Engineer: The site mixes exposed hydrophobic side chains with acids, amides and open backbone, across short helices and loops. How does an antibody cover the greasy parts while satisfying the polar groups beside them?

The target is the molybdopterin synthase sulfur carrier subunit from Chloroflexota: MLILAQVWLPSELQSFSNGQQIVDVVGTSVRQIVNNLDLIFPGIRQELYDEELDQIVGSIAVIVDGETSQLGFLEKVNENSEIHFLPAIGGGIHI

The starting antibody Fv is: VH: QVQLQQPGAELVKPGASVKLSCKASGYTSTDYDIHWVKQRPGRGLEWIGRINFDNGIAAYNEKFKSKATLQVDKPSSTAYMQLSSLTSEDSAVYYCARSNLYKTYALDYWGQGTTLTVSS VL: QAVVTQESALTTSPGETVTLTCRSSTGAVTTRNLANWVQEKPDHLFTGLIGGTSNRIPGVPARFSGSLIGDKAALTITGGQTEDEAIYFCALYHGPDLVFGGGTKLTVL

Modelled complex:
Amino acid sequence: MLILAQVWLPSELQSFSNGQQIVDVVGTSVRQIVNNLDLIFPGIRQELYDEELDQIVGSIAVIVDGETSQLGFLEKVNENSEIHFLPAIGGGIHI
Amino acid sequence: QVQLQQPGAELVKPGASVKLSCKASGYTSTDYDIHWVKQRPGRGLEWIGRINFDNGIAAYNEKFKSKATLQVDKPSSTAYMQLSSLTSEDSAVYYCARSNLYKTYALDYWGQGTTLTVSS
Amino acid sequence: QAVVTQESALTTSPGETVTLTCRSSTGAVTTRNLANWVQEKPDHLFTGLIGGTSNRIPGVPARFSGSLIGDKAALTITGGQTEDEAIYFCALYHGPDLVFGGGTKLTVL
């Protein structure tokens, strides 16, 4: 069963997609979405994924269906989910 | 040791279809994509497409979208490329090559190539 | 349709340093193009050298290095050997597409 989500790329990453902002991507989790996005646009995973921590890079916030993801890679994705990768504001999270 | 095994030659008639194989061994195939590349004398190399071995998702050069279909068979660790509606322009050597997923993106190991001859 | 352009032929001598270049018709080559370098030796023997601009494949001699020089990708062979005589292809990603250059025939005399 293929679950197709709509991924919205920030302007910084649109050079991978030749300016395409919105991409339909198969996946049932944010992890699968990031991996499959890289199959479409090789190299983009390195901008989204922190290999040492096995998580989304700290400079990127993930929004799933209008809500900031607290689960990161584990966040579930449904048919027609909207996923946004946005620069994190302020450069960090305080206590 | 990493190997990508391809048949040496295929002879087919115009208008037919052919399915070229690429059997992978000596590595974990789900860590790599398989790319297909066409070589004609004096024409260099043309990228046809690539396929993820784990989920079967393929990306194609637009020029080849109506010509080529990529598939994988995970149990046999074999990638396939089907070429349809063959003409003399399809006569070429066809290579499979792997690229490391998410790391170097390098086309590190190549098959020996299959020489396809389309002849009436 | 992007066109990737390489020198058609270069000649060097054993021990010399030679640099092969790879240009894109769409603009400056950057790290986002994930430049690949592949060697072809006689009888259609292809082996990868470099991917992702500068990442040397394990087992490739250290004399091979990849970089960006100006607006181009470059393969530098430092202290070339007679066995380095081959055809060298670059390939650049342009979005989802991978585009090969025409190849550079390197002669080592």

Analyst: All structures and outcomes here come from computation, and none from measurement. Numbering is sequential along each chain, not by an antibody scheme. Binder residues are marked heavy or light, and each round is compared with the baseline, the best design so far.

Engineer: What does heavy Y102I do?

Analyst: It ranks lower. In CDR-H3, the tyrosine rests against target N35, D38 and R45, and its backbone hydrogen-bonds to target Q46. With isoleucine, the complex cannot be placed reliably. A branched hydrocarbon probably suits this polar patch less than a flat ring.

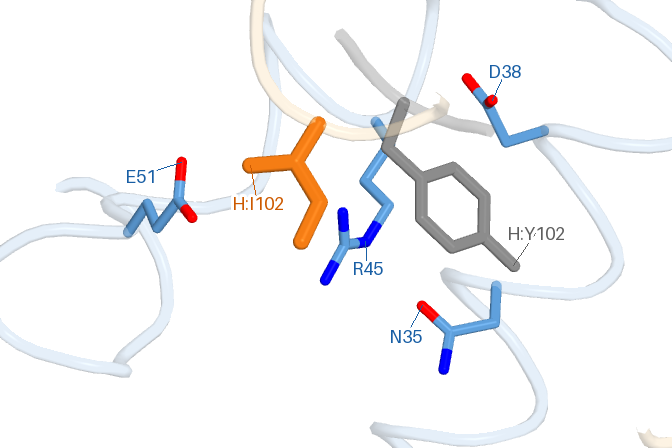
Heavy Y102I near target N35, D38, R45 and E51, with the old side chain gray, the new one orange and the target blue. Only one of the repeated predictions is pictured each time, with dashes for its possible hydrogen bonds; the text counts only contacts that most of the models share.

Engineer: And heavy Y102M with light L34K?

Analyst: The pair is a predicted loss, with an uncertain binding mode. Methionine removes the same ring, while lysine puts a charge where the CDR-L1 leucine touches nonpolar target P42. Either could be responsible.

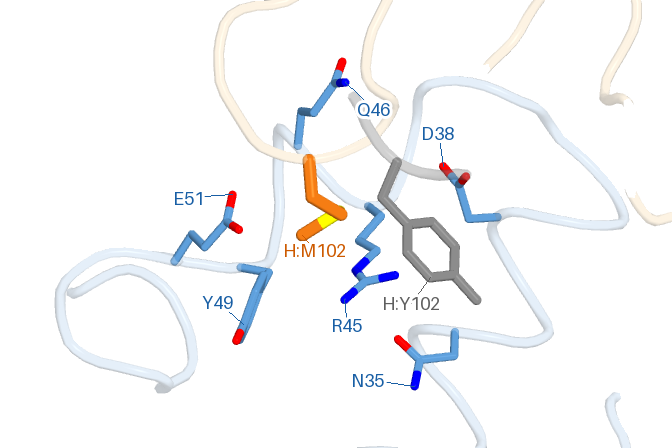
Heavy Y102M near target N35, D38, R45, Q46, Y49 and E51.

Engineer: What about light R32N, in CDR-L1?

Analyst: It is superior by the score and becomes the baseline. Asparagine keeps arginine's hydrogen bond to target S15 and contact with F16, but loses the bond to the E12 backbone. Elsewhere, heavy I57 gains contact with target N36, and heavy L101 with target L39. The benefit may come from that resettling, since the local contacts do not explain it.

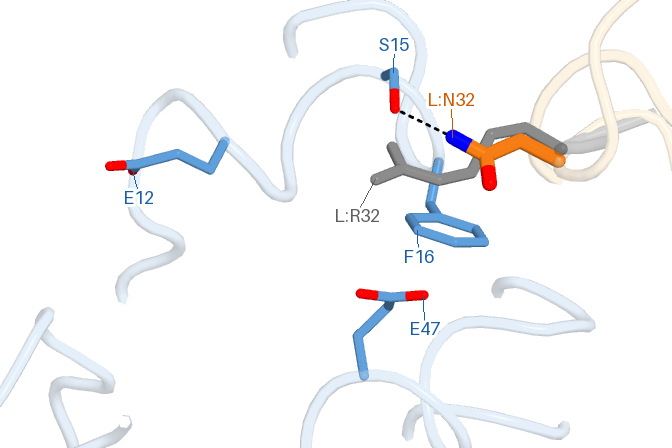
Light R32N near target E12, S15, F16 and E47.

Engineer: How does light Y93I fare?

Analyst: The modelled interaction gets much weaker. This CDR-L3 tyrosine lies against target P42, and the isoleucine variant has no dependable pose. Aromatic faces pair well with proline rings, which may be what isoleucine cannot supply.

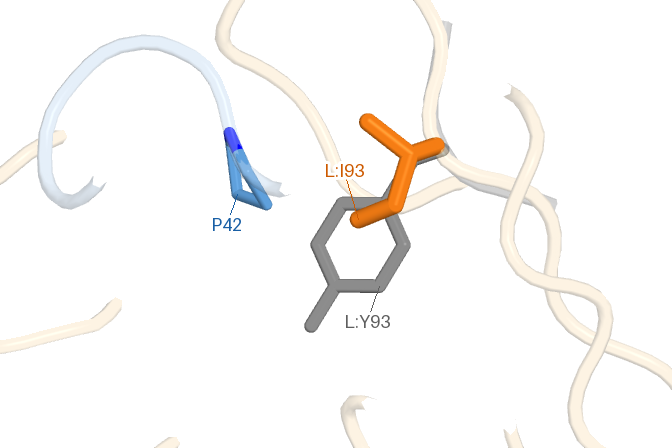
Light Y93I laid onto the earlier pose, beside target P42.

Engineer: What happens with heavy L101E?

Analyst: It ranks far lower. The CDR-H3 leucine makes hydrophobic contact with target L39, whereas glutamate leaves the docking unresolved. A carboxylate is likely costly to bury against leucine, especially near acidic target D38.

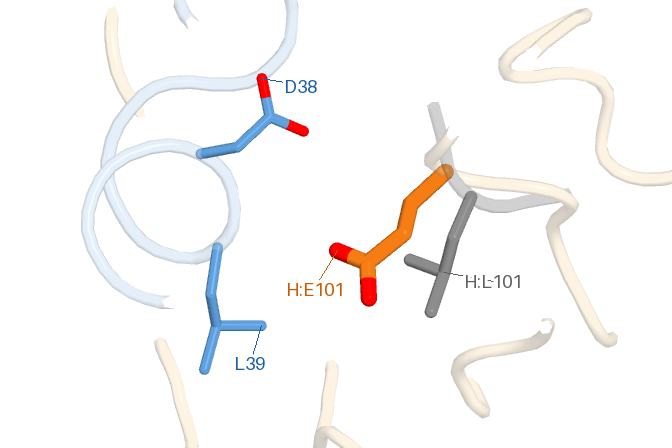
Heavy L101E near target D38 and L39.

Engineer: Suppose heavy R50N comes with heavy Y102W?

Analyst: That is a large predicted loss, without a trustworthy pose. From CDR-H2, the arginine hydrogen-bonds to the backbone of target L39 and I40 and touches P42. Asparagine may fall short, and tryptophan may crowd tyrosine's place against target N35, D38 and R45. Their effects cannot be separated.

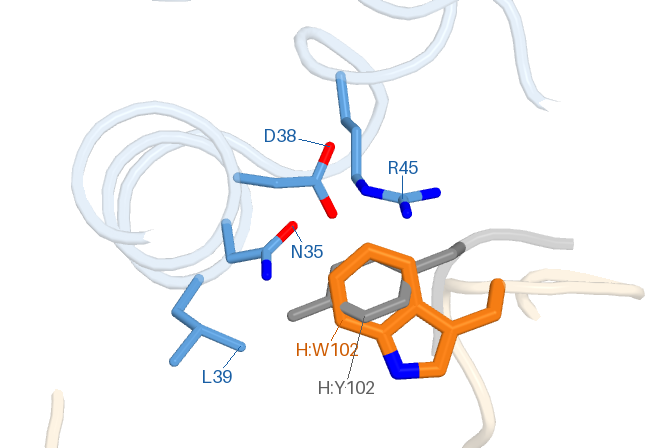
Heavy Y102W laid onto the earlier pose, near target N35, D38, L39 and R45.

Engineer: And heavy R50Y alone?

Analyst: It is far inferior by the score, and its placement is uncertain. Backbone carbonyls at the end of a helix, as at target L39 and I40, welcome a positive hydrogen-bond donor. A rigid, neutral tyrosine probably cannot serve them as arginine does.

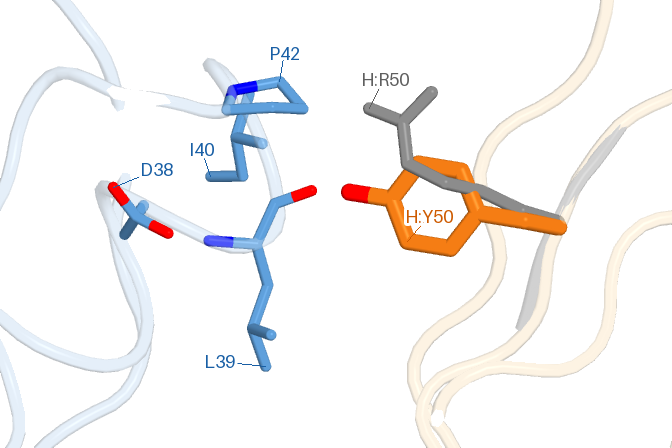
Heavy R50Y laid onto the earlier pose, near target D38, L39, I40 and P42.

Engineer: What comes of light L34F with light P96S?

Analyst: The modelled interaction weakens sharply, and no clear pose emerges. The leucine touches target P42, and the CDR-L3 proline touches target F41. Phenylalanine may be too bulky, or serine may loosen the loop and give up nonpolar contact.

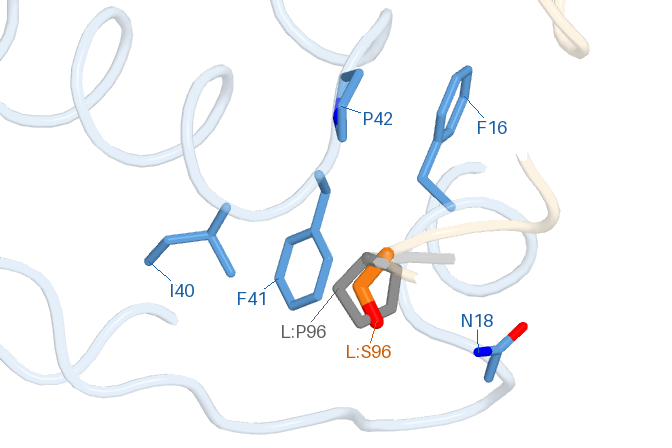
Light P96S near target F16, N18, I40, F41 and P42.

Engineer: How about heavy I57L with light G95T?

Analyst: They rank about level, so the baseline stays. In CDR-H2, leucine keeps target N36 but trades L39 for V26. In CDR-L3, where glycine only grazes the target, threonine hydrogen-bonds to the F16 backbone and touches F41 and P42.

Heavy R50 gains contact with target L39, but heavy L101 loses it. Heavy Y102 also loses target N35, and light H94 its backbone bond to target N18. The exchanges seem to cancel.

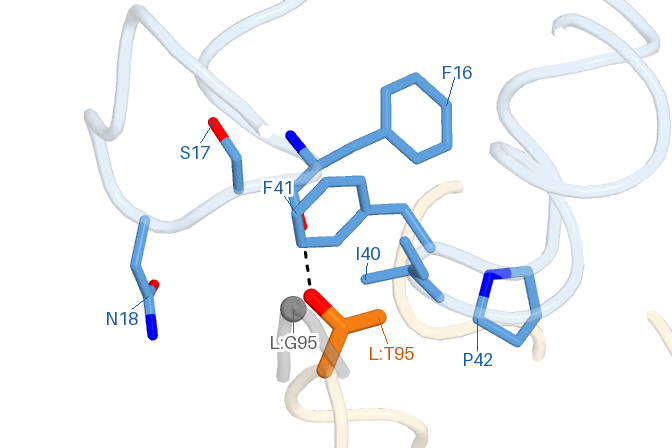
Light G95T near target F16, S17, N18, I40, F41 and P42.

Engineer: What does light H94Y give?

Analyst: A large predicted loss. The CDR-L3 histidine bonds to target N18 through its backbone, which tyrosine could also do, yet the variant has no reliable pose. The contacts leave this unexplained, though the larger ring might disturb the loop.

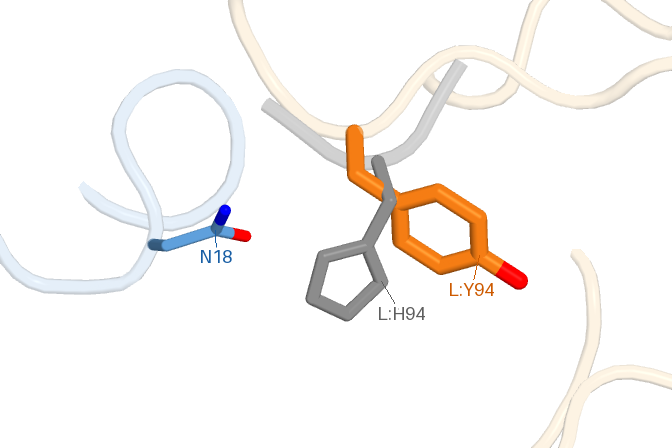
Light H94Y laid onto the earlier pose, beside target N18.

Engineer: And heavy K103R with light P96Q?

Analyst: The pair ranks much lower, with the docking in doubt. The CDR-H3 lysine's backbone bonds to target Q46, and arginine preserves the charge. Glutamine removes the proline against target F41. Both variants lacking that proline fare badly, but neither isolates it.

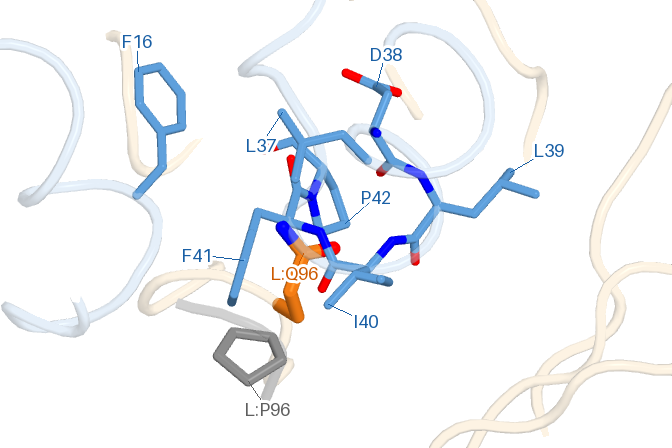
Light P96Q laid onto the earlier pose, near target F16 and L37 through P42.

Engineer: What about heavy N52Y with heavy Y102H?

Analyst: The modelled interaction gets stronger, and both substitutions enter the baseline. In CDR-H2, tyrosine keeps asparagine's contact with target L39, perhaps covering it better. Histidine retains target N35, D38 and R45 and adds a hydrogen bond to D38, as a compact polar ring can. Heavy Y105 loses its bond to the target G43 backbone. Neither substitution can take the credit alone.

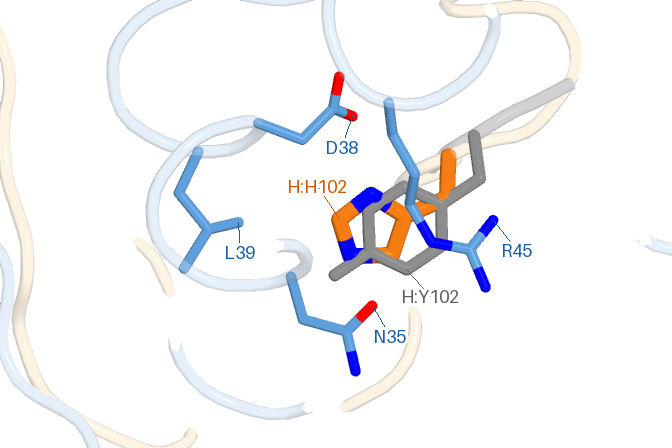
Heavy Y102H near target N35, D38, L39 and R45.

Engineer: Where does heavy R50K land?

Analyst: It is essentially tied by the score and is not kept. Lysine still bonds to the target L39 backbone, while giving up I40 and P42. Set beside the tyrosine result, this suggests that a long, positive donor matters more than arginine's full set of contacts.

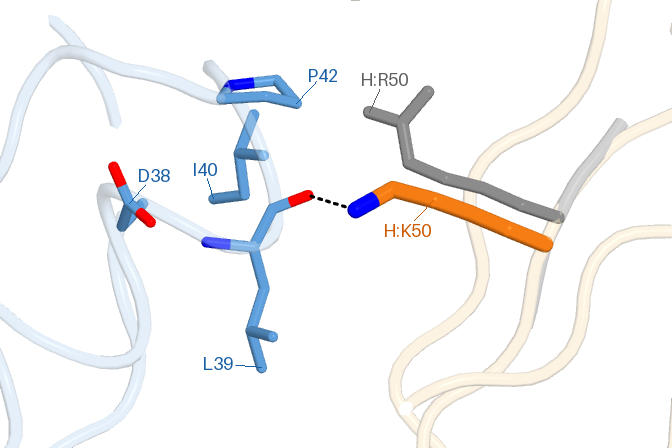
Heavy R50K near target D38, L39, I40 and P42.

Engineer: What happens with heavy Y105Q?

Analyst: It brings a steep predicted loss and an unsettled pose. This CDR-H3 tyrosine hydrogen-bonds to target D38 while lying across D38, P42 and G43. Glutamine can donate a hydrogen bond, but probably cannot replace that broad face.

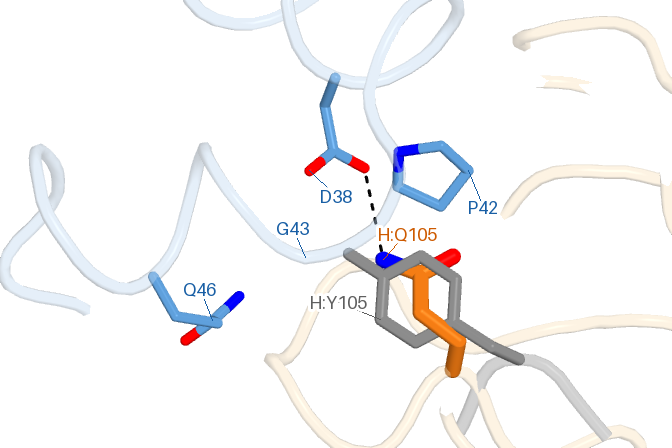
Heavy Y105Q near target D38, P42, G43 and Q46.

Engineer: And light G95Q?

Analyst: It ranks lower. Glutamine turns glycine's glancing approach into contact with target F16 and F41 and a hydrogen bond to the P42 backbone. However, light H94 loses its bond to target N18, and light P96 loses target F41. As with threonine, an added side chain seems to come at its neighbours' expense.

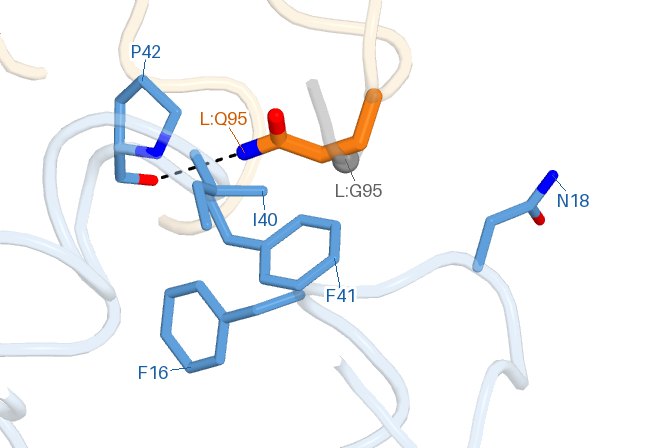
Light G95Q near target F16, N18, I40, F41 and P42.

Engineer: How do heavy N55H and heavy K103R do together?

Analyst: They are inferior by the score. The CDR-H2 asparagine hydrogen-bonds to target N36, whereas histidine only brushes L2 and N36, and heavy I57 loses target N36 and L39. At heavy 103, both lysine and arginine merely skim target Q46 and E51. That points toward the histidine, without isolating it.

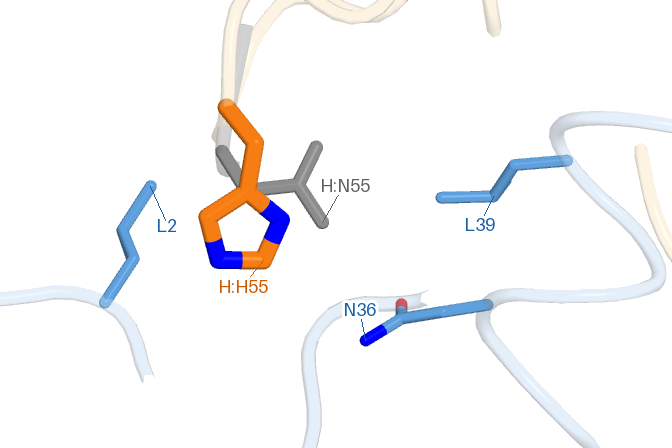
Heavy N55H near target L2, N36 and L39.

Engineer: What does heavy L101I do?

Analyst: It is a predicted gain and joins the baseline. Both isomers touch target L39, so the contacts show no reason. Isoleucine stays hydrophobic, unlike glutamate, and its branching may fit better or steady the loop.

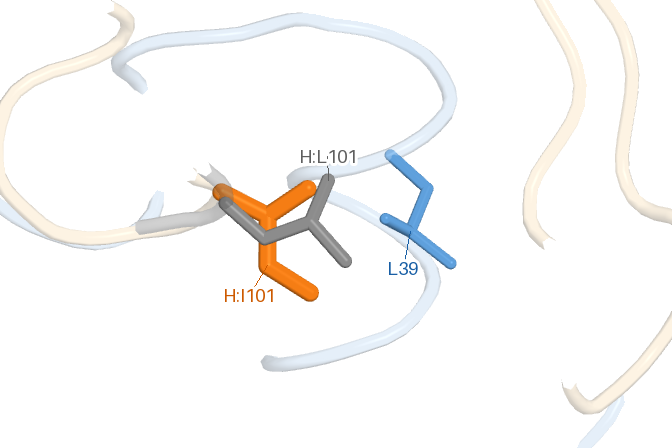
Heavy L101I beside target L39.

Engineer: And light N32R?

Analyst: It ranks higher and is kept. Asparagine by now touches only target F16. Arginine retains that, hydrogen-bonds to S15 and the E12 backbone, and forms a salt bridge with E47. Heavy H102 also gains target L39, and heavy Y105 gains target Q46. This reverses an earlier gain, so the preference apparently depends on the surrounding design: the starting arginine lacks that salt bridge.

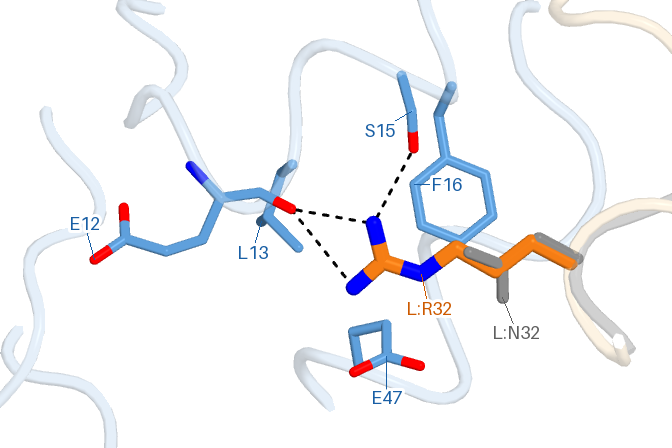
Light N32R near target E12, L13, S15, F16 and E47.

Engineer: Which design comes out best overall?

Analyst: The one with heavy N52Y, L101I and Y102H and the original light chain. It ranks far higher than the start, with a confidently predicted interface.

Its sequence is: VH: QVQLQQPGAELVKPGASVKLSCKASGYTSTDYDIHWVKQRPGRGLEWIGRIYFDNGIAAYNEKFKSKATLQVDKPSSTAYMQLSSLTSEDSAVYYCARSNIHKTYALDYWGQGTTLTVSS VL: QAVVTQESALTTSPGETVTLTCRSSTGAVTTRNLANWVQEKPDHLFTGLIGGTSNRIPGVPARFSGSLIGDKAALTITGGQTEDEAIYFCALYHGPDLVFGGGTKLTVL

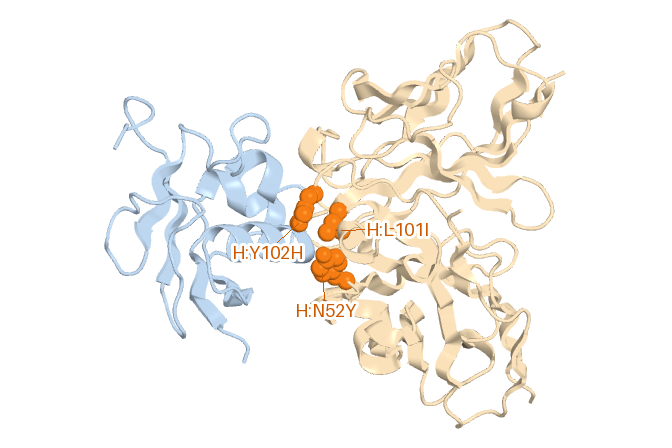
The final complex, with the target pale blue, the binder pale orange and side chains that differ from the start as orange spheres.

Engineer: So what does this target want from a binder?

Analyst: The predictions favor nonpolar cover for target L39, from heavy I101, I57 and Y52, and aromatic faces against target P42, from light Y93 and heavy Y105. Light L34 and P96 complete the cover of target P42 and F41. The backbone around target L39 suits a long positive donor at heavy 50, arginine or lysine. Target D38 suits hydrogen-bonding rings, heavy Y105 and H102, the latter tested only alongside heavy Y52. At the edges, heavy N55 bonds to target N36, and light R32 is favored when it reaches target E47.

The predictions argue against an acid at heavy 101, tyrosine at heavy 50 or light 94, and glutamine at light 95. They also disfavor giving up the rings at light 93, heavy 102 and heavy 105, or adding contacts that displace existing ones.